# Editing a minibinder against an RxLR effector protein

Target, an RxLR effector protein (or one domain of it) from the Patescibacteria group: MKLGDFARKHKTLFWSTNAYDQLDERAVVEAVLNYGDWETVKELFSIIGIKRTAEVFREWTRPELSRTNYYPKITHYFRLYFDRYAH

Starting minibinder, 93 residues: SRARELLKEIVELVKKKLKELGDEDAEEIAEEIERRFERNIDKSKNPEEFLEELLEELKSEKLKNKRSIYETALQYAREFDLFSYAREFLKEQ

Co-folded model of the target and the binder:
Amino acid sequence: MKLGDFARKHKTLFWSTNAYDQLDERAVVEAVLNYGDWETVKELFSIIGIKRTAEVFREWTRPELSRTNYYPKITHYFRLYFDRYAH
Amino acid sequence: SRARELLKEIVELVKKKLKELGDEDAEEIAEEIERRFERNIDKSKNPEEFLEELLEELKSEKLKNKRSIYETALQYAREFDLFSYAREFLKEQ
Repeated sequence: MKLGDFARKHKTLFWSTNAYDQLDERAVVEAVLNYGDWETVKELFSIIGIKRTAEVFREWTRPELSRTNYYPKITHYFRLYFDRYAH
Repeated sequence: SRARELLKEIVELVKKKLKELGDEDAEEIAEEIERRFERNIDKSKNPEEFLEELLEELKSEKLKNKRSIYETALQYAREFDLFSYAREFLKEQ
């Protein structure tokens, strides 16, 4: 499944656009981790991989950044989750 | 139950507000919100208070555009869901 097809399937998470095939990986990961349910998160893992998802998440939640698009509770949860399951 | 009555009211209000704004996906998002809360409503210790807060937010004149309605509804659904996930994750250790 292409990333655009995944976004189209879960279009309620991407309410700001209809151009699903033009969404970049960062935007998809942010929307899914911030707003998706656990089944949708697992579906994302099956498409781009847990390791790649963790890389994207870690890049944009680095402590050196003055701002992040991830909610604090989401940041905390997925930091622990990826530390355990995304070697 | 009172929690399910609140959820029904929330779903109808989301649908109504988004239809008034011309959102073609109003029914789809309302149905997704309903499914996500229904999945966890019996697992929650005090769902009425949580759902009352969401309903109050949706009635607020501050939520008057598509983006704010989506963000609020999905954020509440995610938070309702996340506490269940976090608890389950910790148990697996």

The site on the target comprises helical residues K11–L13, V32–Y35, W38, E39, V41, K73, I74, Y77, F78 and Y81, and loop residues W15, S16, G36, D37 and Y71. The binder meets it mainly with helix 2, helix 4 and a C-terminal loop. Nothing here was measured: all structures and effects on binding are model predictions. Each step edits the running best, initially the starting design, and is compared with it.

## 1. R36D/R78H/A86R

With R36D/R78H/A86R, the binder is predicted to bind much more weakly. Originally, R36 on helix 2 hydrogen-bonds to the backbone of target Y35 and lies against D37, while R78 on helix 4 hydrogen-bonds to the backbone of target L33 and G36. Binder A86 has no steady partner. The variant cannot be placed reliably, so its contacts are unknown. Aspartate may be repelled by target D37, and histidine may fall short of the backbone, but the effects cannot be separated.

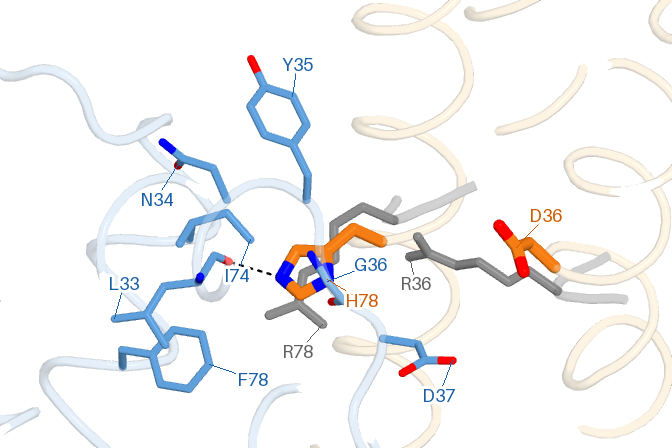
R78H and R36D near target L33–D37, with old side chains in gray, new ones in orange and target residues in blue. Throughout, dashed lines are the polar contacts of just the one model drawn; the description keeps to bonds found in a majority of the models.

## 2. Y70R/F89W/E92M

Y70R/F89W/E92M also gives much weaker predicted binding. On helix 4, Y70 rests against target T12 and W15, and arginine keeps only W15. In the C-terminal loop, F89 touches target L80, Y81, R84 and Y85, whereas tryptophan keeps only R84 and Y85. Methionine gives up the faint contact of binder E92. Reduced packing in both regions may outweigh new contacts from binder D81 to target D37 and W38.

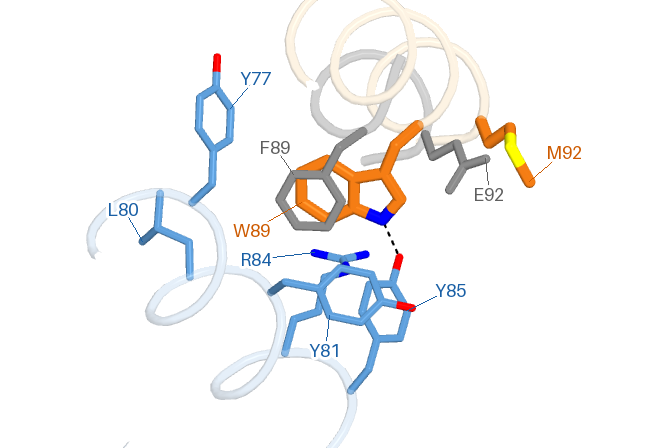
F89W and E92M beside target Y77, L80, Y81, R84 and Y85.

## 3. R78P

R78P alone is predicted to bind much more weakly, and leaves the binder's position uncertain. Proline can neither donate the arginine's hydrogen bonds to target L33 and G36 nor match its reach toward Y35 and I74. It also tends to break helices, so a distorted helix 4 may add to the loss.

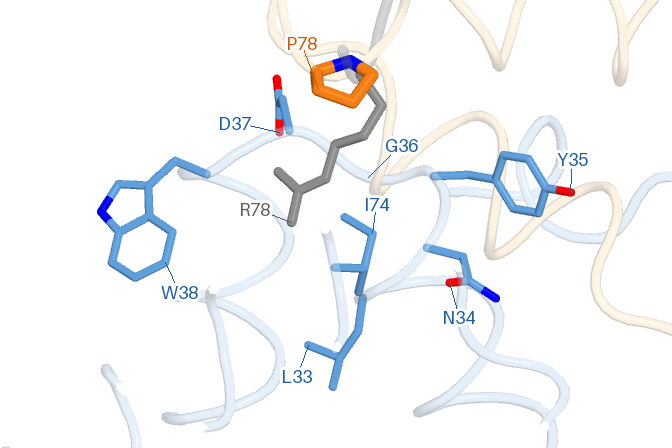
R78P near target L33–W38 and I74, with the variant laid onto the earlier design's pose.

## 4. I29T/Y70W

Predicted binding is much weaker with I29T/Y70W. Binder I29, on helix 2, and Y70 both lie against target T12, and Y70 also meets W15. A smaller, polar threonine and a bulkier tryptophan could each upset this shared patch, but no dependable model of the complex emerges to distinguish them.

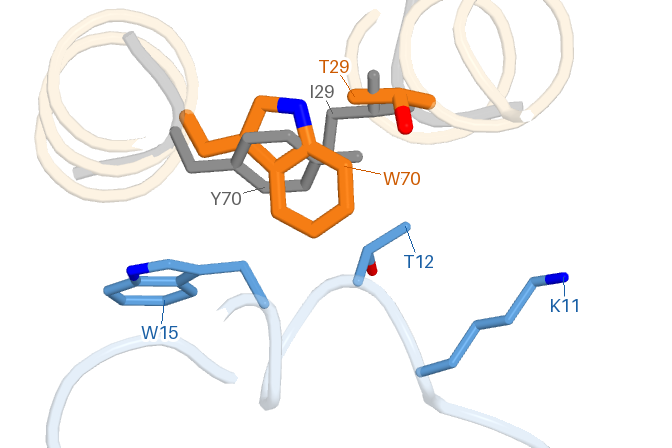
Y70W and I29T beside target K11, T12 and W15.

## 5. E32Q

E32Q is predicted to bind about as tightly as the running best. The glutamate, on helix 2, only grazes target T12, whereas glutamine hydrogen-bonds to it. Binder R78 also gains a bond to the backbone of target N34. Such bonds may gain little because they replace bonds to water. The starting design remains the running best.

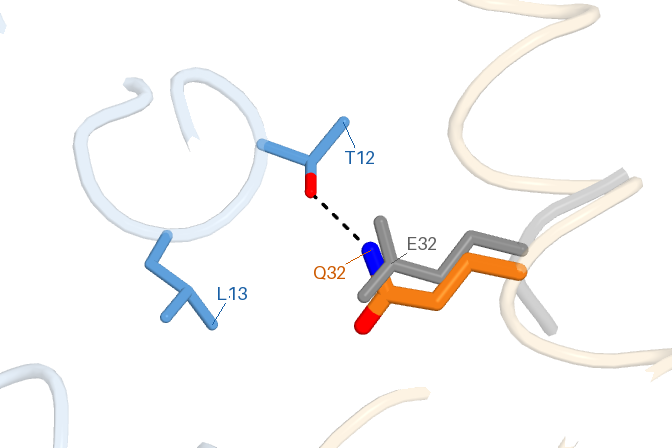
E32Q beside target T12 and L13.

## 6. E71S/L74F/Y85L

The E71S/L74F/Y85L variant is predicted to bind more weakly. On helix 4, position 71 shifts from target W15 to Y35, and phenylalanine at 74 adds target L13 to the leucine's partners, W15 and Y35. Leucine at binder position 85 touches target W38 and Y77 but loses the tyrosine's contact with D37 and its hydrogen bond to the W38 backbone, a bond that binder D81 picks up. Binder D25 loses its salt bridge to target K11. With gains and losses mixed, the cause is unclear.

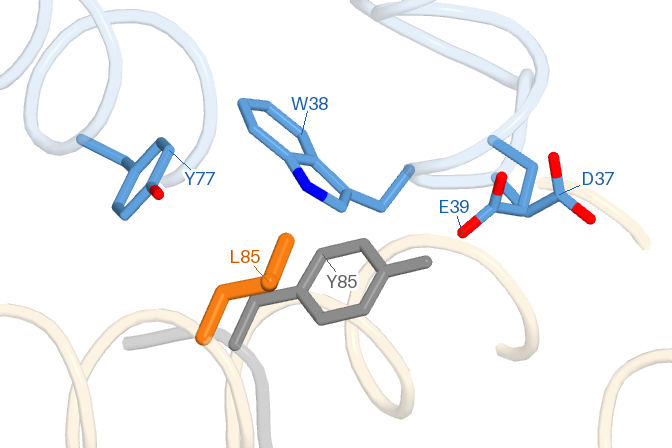
Y85L beside target D37, W38, E39 and Y77.

## 7. R78K

R78K is predicted to bind more tightly and becomes the running best. Lysine keeps the hydrogen bonds to the backbone of target L33 and G36, adds one to V32, and lies against N34 as well as Y35 and I74. Binder R35 also gains a salt bridge to target D37.

These backbone oxygens sit at the end of a target helix, where a positive charge is generally welcome. Lysine's compact ammonium group probably fits among them better than arginine's broad, flat guanidinium.

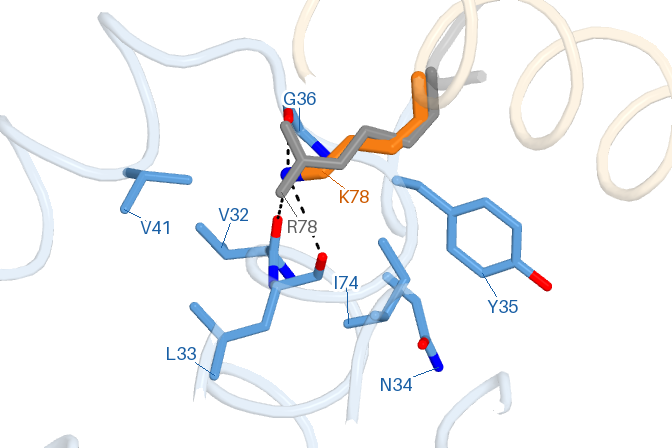
R78K beside target V32–G36, V41 and I74.

## 8. Q75V/K78E/L82Y

Q75V/K78E/L82Y, all on helix 4, is predicted to bind much more weakly, with no reliable placement on the target. Beforehand, Q75 touches target Y71 and L82 touches target Y77. Glutamate at 78 is the likeliest problem, since it offers a negative charge and no donor to the backbone oxygens that held the lysine. The other edits may contribute.

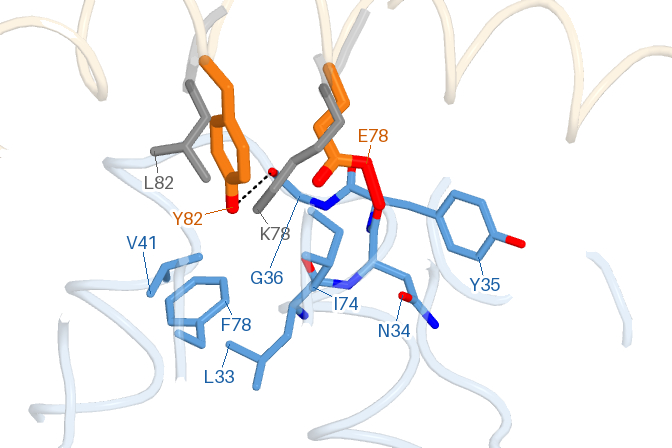
K78E and L82Y near target L33–G36, V41, I74 and F78.

## 9. E71A/L74F/D81E

Tighter binding is predicted for E71A/L74F/D81E, which is carried forward. Position 71 moves from target W15 to Y35, and F74 spans target L13, W15 and Y35, a surface suited to an aromatic ring. On the same helix, D81 only brushes target D37, whereas the longer glutamate lies against D37 and W38 and hydrogen-bonds to the W38 backbone.

The gain comes although binder D25 and E28 lose their salt bridges to target K11, and E32 its bond to T12. L74F also appears in step 6, so it does not ensure a gain, and no edit can take sole credit.

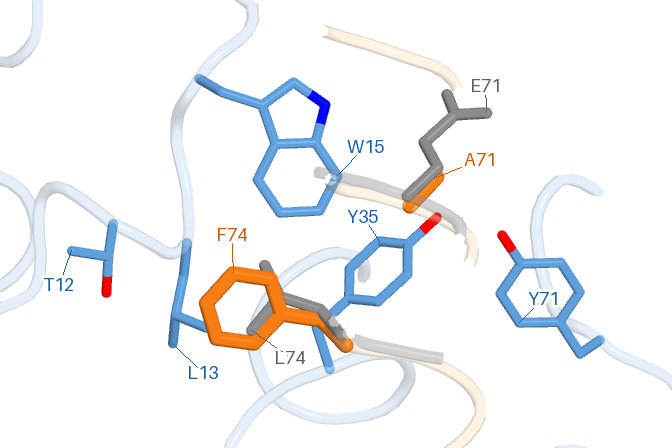
L74F and E71A among target T12, L13, W15, Y35 and Y71.

## 10. R36K/Y70F/E92Q

R36K/Y70F/E92Q is predicted to bind much more weakly, and its binding mode is unresolved. Lysine keeps the charge of R36 but may not reproduce its bond to the backbone of target Y35. Phenylalanine removes the hydroxyl from Y70, which rests on target W15, and binder E92 has no steady contact to lose. Chemically conservative edits can evidently be costly together.

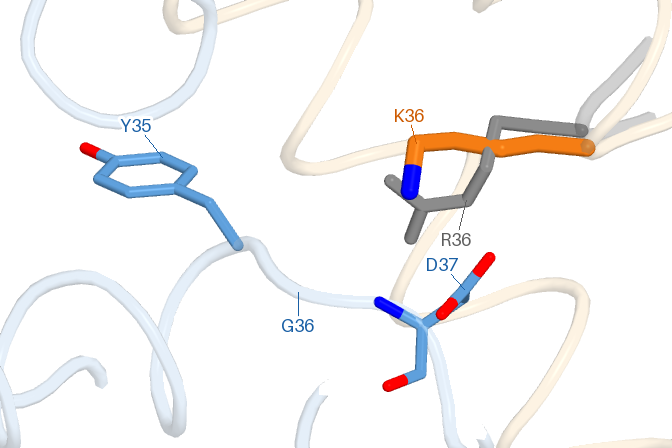
R36K beside target Y35, G36 and D37.

## 11. A71Y/K78I/E92L

With A71Y/K78I/E92L, the prediction is again much weaker binding, without a trustworthy pose. Isoleucine cannot supply the bonds from K78 to the backbone of target V32, L33 and G36. Tyrosine may also crowd the spot where binder A71 meets target Y35. Position 92 starts without a steady partner and is a less likely cause.

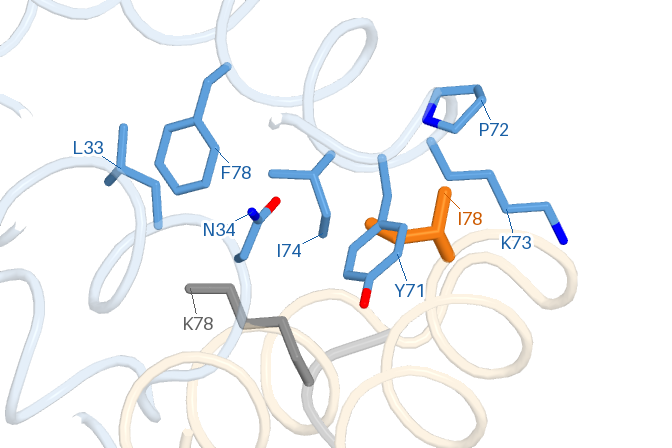
K78I near target L33, N34, Y71–I74 and F78, with the variant laid onto the earlier design's pose.

## 12. R39Y/R67M

R39Y/R67M leaves predicted binding essentially unchanged and is not kept. On helix 2, tyrosine loses the salt bridge from R39 to target D37, but binder R35 forms one, possibly compensating. On helix 4, methionine rests on target W15 as R67 did, suggesting that a long side chain can serve there without a charge. Binder E28 gains contact with target T12.

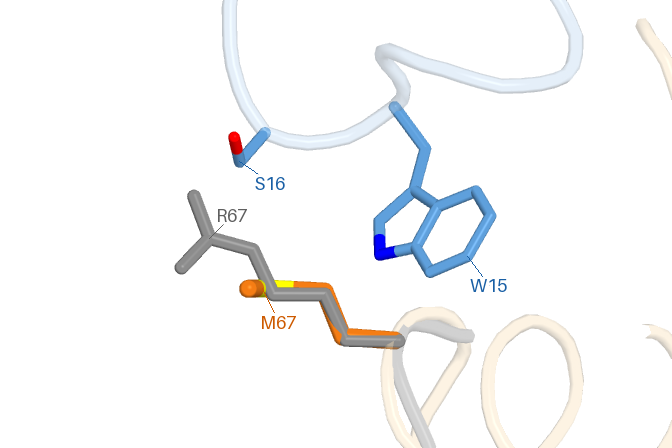
R67M beside target W15 and S16.

## 13. R67A/F74I/K91R

The R67A/F74I/K91R variant is predicted to bind much more weakly. Alanine at 67 scarcely reaches target W15, and isoleucine at 74 keeps W15 and Y35 but loses L13. Loop position 91 has no steady contact either way. Binder A71 shifts from target Y35 to W15. Thinner coverage of this hydrophobic patch plausibly outweighs a restored salt bridge from binder D25 to target K11 and a hydrogen bond from Q75 to target Y71.

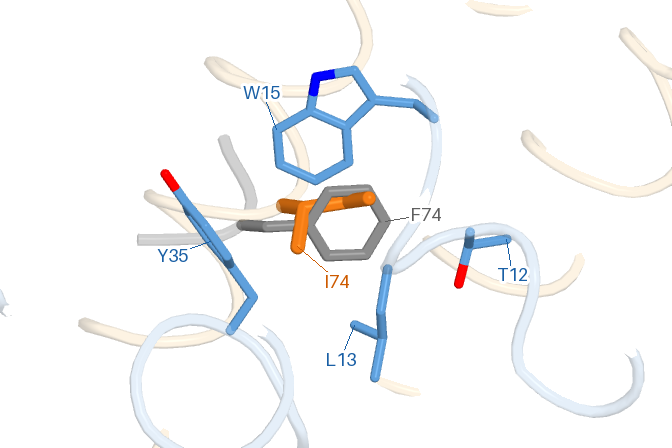
F74I among target T12, L13, W15 and Y35.

## 14. D42E/F83E/E92S

D42E/F83E/E92S is predicted to bind about as well as the running best, which stays in place. Position 42, on helix 2, has no steady target contact before or after, and serine at 92 only grazes target R84. On helix 4, glutamate loses the contact of F83 with target K73 and forms no steady salt bridge in its place. Binder F89 gains target L80. The edited positions appear peripheral.

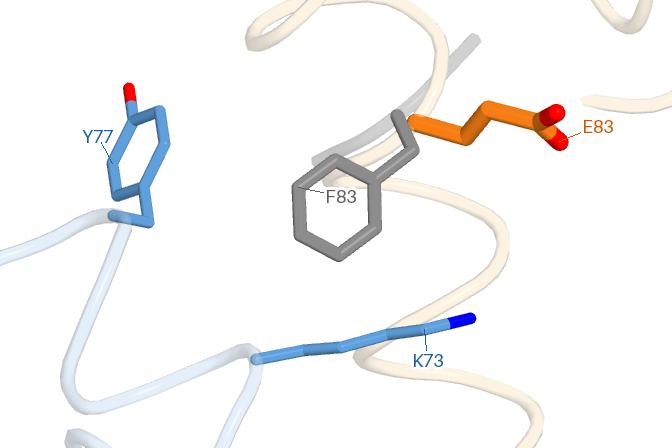
F83E near target K73 and Y77.

## 15. Y70W/F83W/F89W

Weaker binding is predicted for Y70W/F83W/F89W. Tryptophan at 70 keeps target W15, adds L13 and Y35, and hydrogen-bonds to the T12 backbone. However, binder F74 loses W15 and I29 loses T12, suggesting that the larger ring displaces its neighbors. Position 83 loses target K73, and 89 trades target Y77 for L80. Binder E28 gains contacts with target K11 and T12, but E32 approaches the like-charged target D37. The added bulk seems to rearrange the packing without improving it.

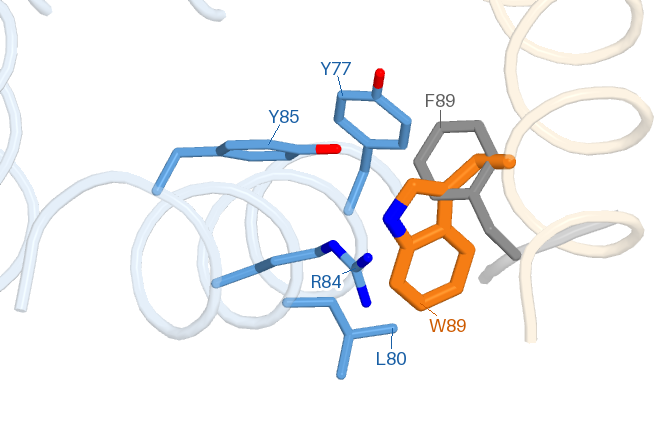
F89W beside target Y77, L80, R84 and Y85.

## 16. R39K/Q75R

R39K/Q75R is predicted to bind more tightly and is adopted as the running best. Lysine preserves the salt bridge to target D37, and arginine lies against target Y71 as glutamine did, possibly adding a cation–π attraction. Binder E28 gains target T12 and R35 bridges to target D37, but both changes also occur in step 12 without benefit. The contacts therefore do not clearly explain the gain.

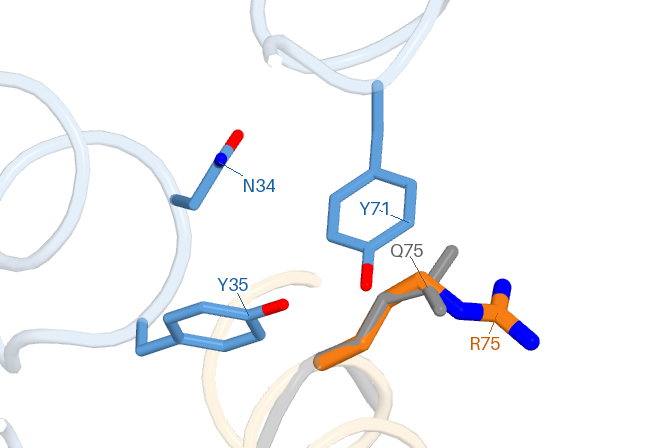
Q75R beside target N34, Y35 and Y71.

## 17. R36A/E79N

R36A/E79N is predicted to bind much more weakly. Alanine loses the arginine's hydrogen bond to the backbone of target Y35 and its contacts with G36 and D37. Position 79, on helix 4, only skims the target before and after, so R36A is the likelier cause. The losses spread: binder R35 lets go of target D37, F74 of L13, and K78 of the V32 backbone. R36 may thus help seat both helices.

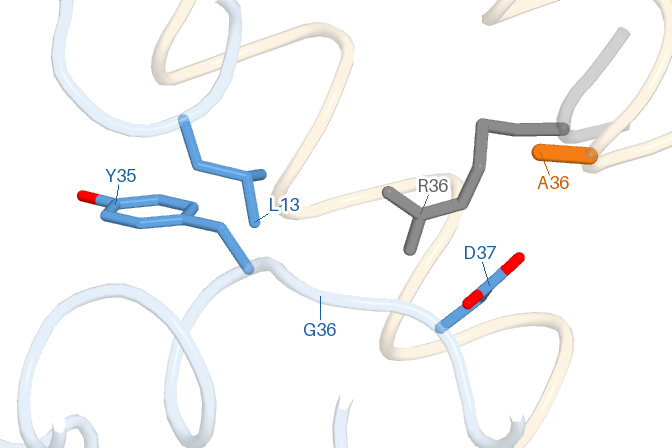
R36A near target L13, Y35, G36 and D37.

## 18. R67V/E81N/F89I

Predicted binding is also much weaker with R67V/E81N/F89I. Valine keeps target W15 but loses the hydrogen bond that R67 now makes to S16. Asparagine loses the hold of E81 on target D37 and W38, although binder Y85 takes over the W38 backbone bond. Isoleucine at 89 keeps target Y77 and adds Y81 and Y85.

Meanwhile, binder R35 and K39 lose their salt bridges to target D37, and binder E32 moves close to that like charge. The weakened polar network probably costs more than the loop gains.

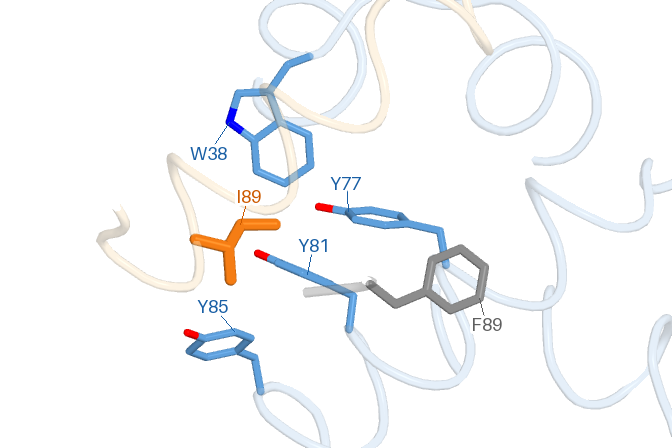
F89I beside target W38, Y77, Y81 and Y85, with the old binder laid onto the new pose.

## 19. R36E/E81T

R36E/E81T is predicted to bind much more weakly, and the complex cannot be modelled with confidence. Glutamate at 36 would bring a negative charge beside target D37 and cannot donate the arginine's bond to the Y35 backbone. Threonine at 81 is probably too short to reach target W38. Either edit could be responsible.

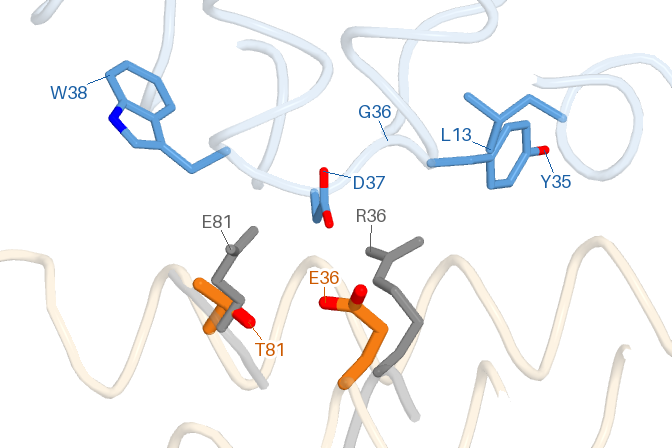
R36E and E81T near target L13 and Y35–W38.

## The final design

The best design overall is that of step 16, carrying R39K/E71A/L74F/Q75R/R78K/D81E. It is predicted to bind much more tightly than the starting design, with a confidently modelled interface.

Final sequence: SRARELLKEIVELVKKKLKELGDEDAEEIAEEIERRFEKNIDKSKNPEEFLEELLEELKSEKLKNKRSIYATAFRYAKEFELFSYAREFLKEQ

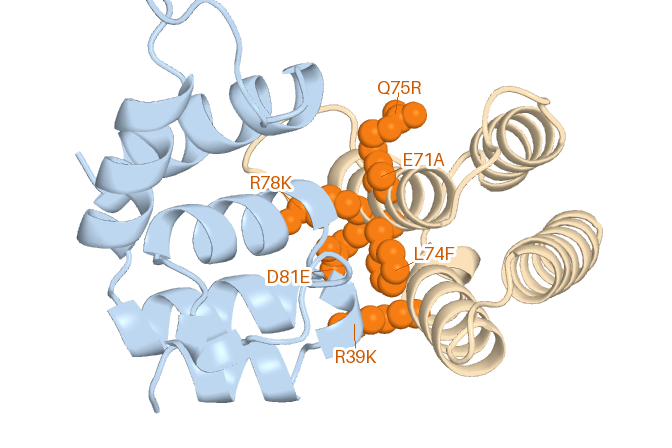
The whole final complex, with the target in pale blue, the binder in pale orange and side chains that differ from the start as orange spheres.

## What this target wants from a binder

The predictions favor positively charged hydrogen-bond donors against the backbone of target V32–G36. Lysine at binder position 78 is the only gain traced to a single edit. Arginine is favored at 36, where every replacement, even lysine, belongs to a variant with much weaker predicted binding, though always alongside other edits. Nearby, binder R35 and K39 pair with target D37, and E81 reaches the W38 backbone.

On the hydrophobic patch of target L13, W15 and Y35, the favored combination is an aromatic F74, a small A71, Y70 and a long side chain at 67. Binder R75 covers target Y71, while L82, F83 and F89 meet target Y77. Salt bridges to target K11 appear dispensable.

The predictions argue against acidic or short side chains at binder positions 36 and 78, and against proline at 78. Shortening 67 or 81, replacing Y70 and putting tryptophan at 89 also look unfavorable, although the evidence comes only from combined edits.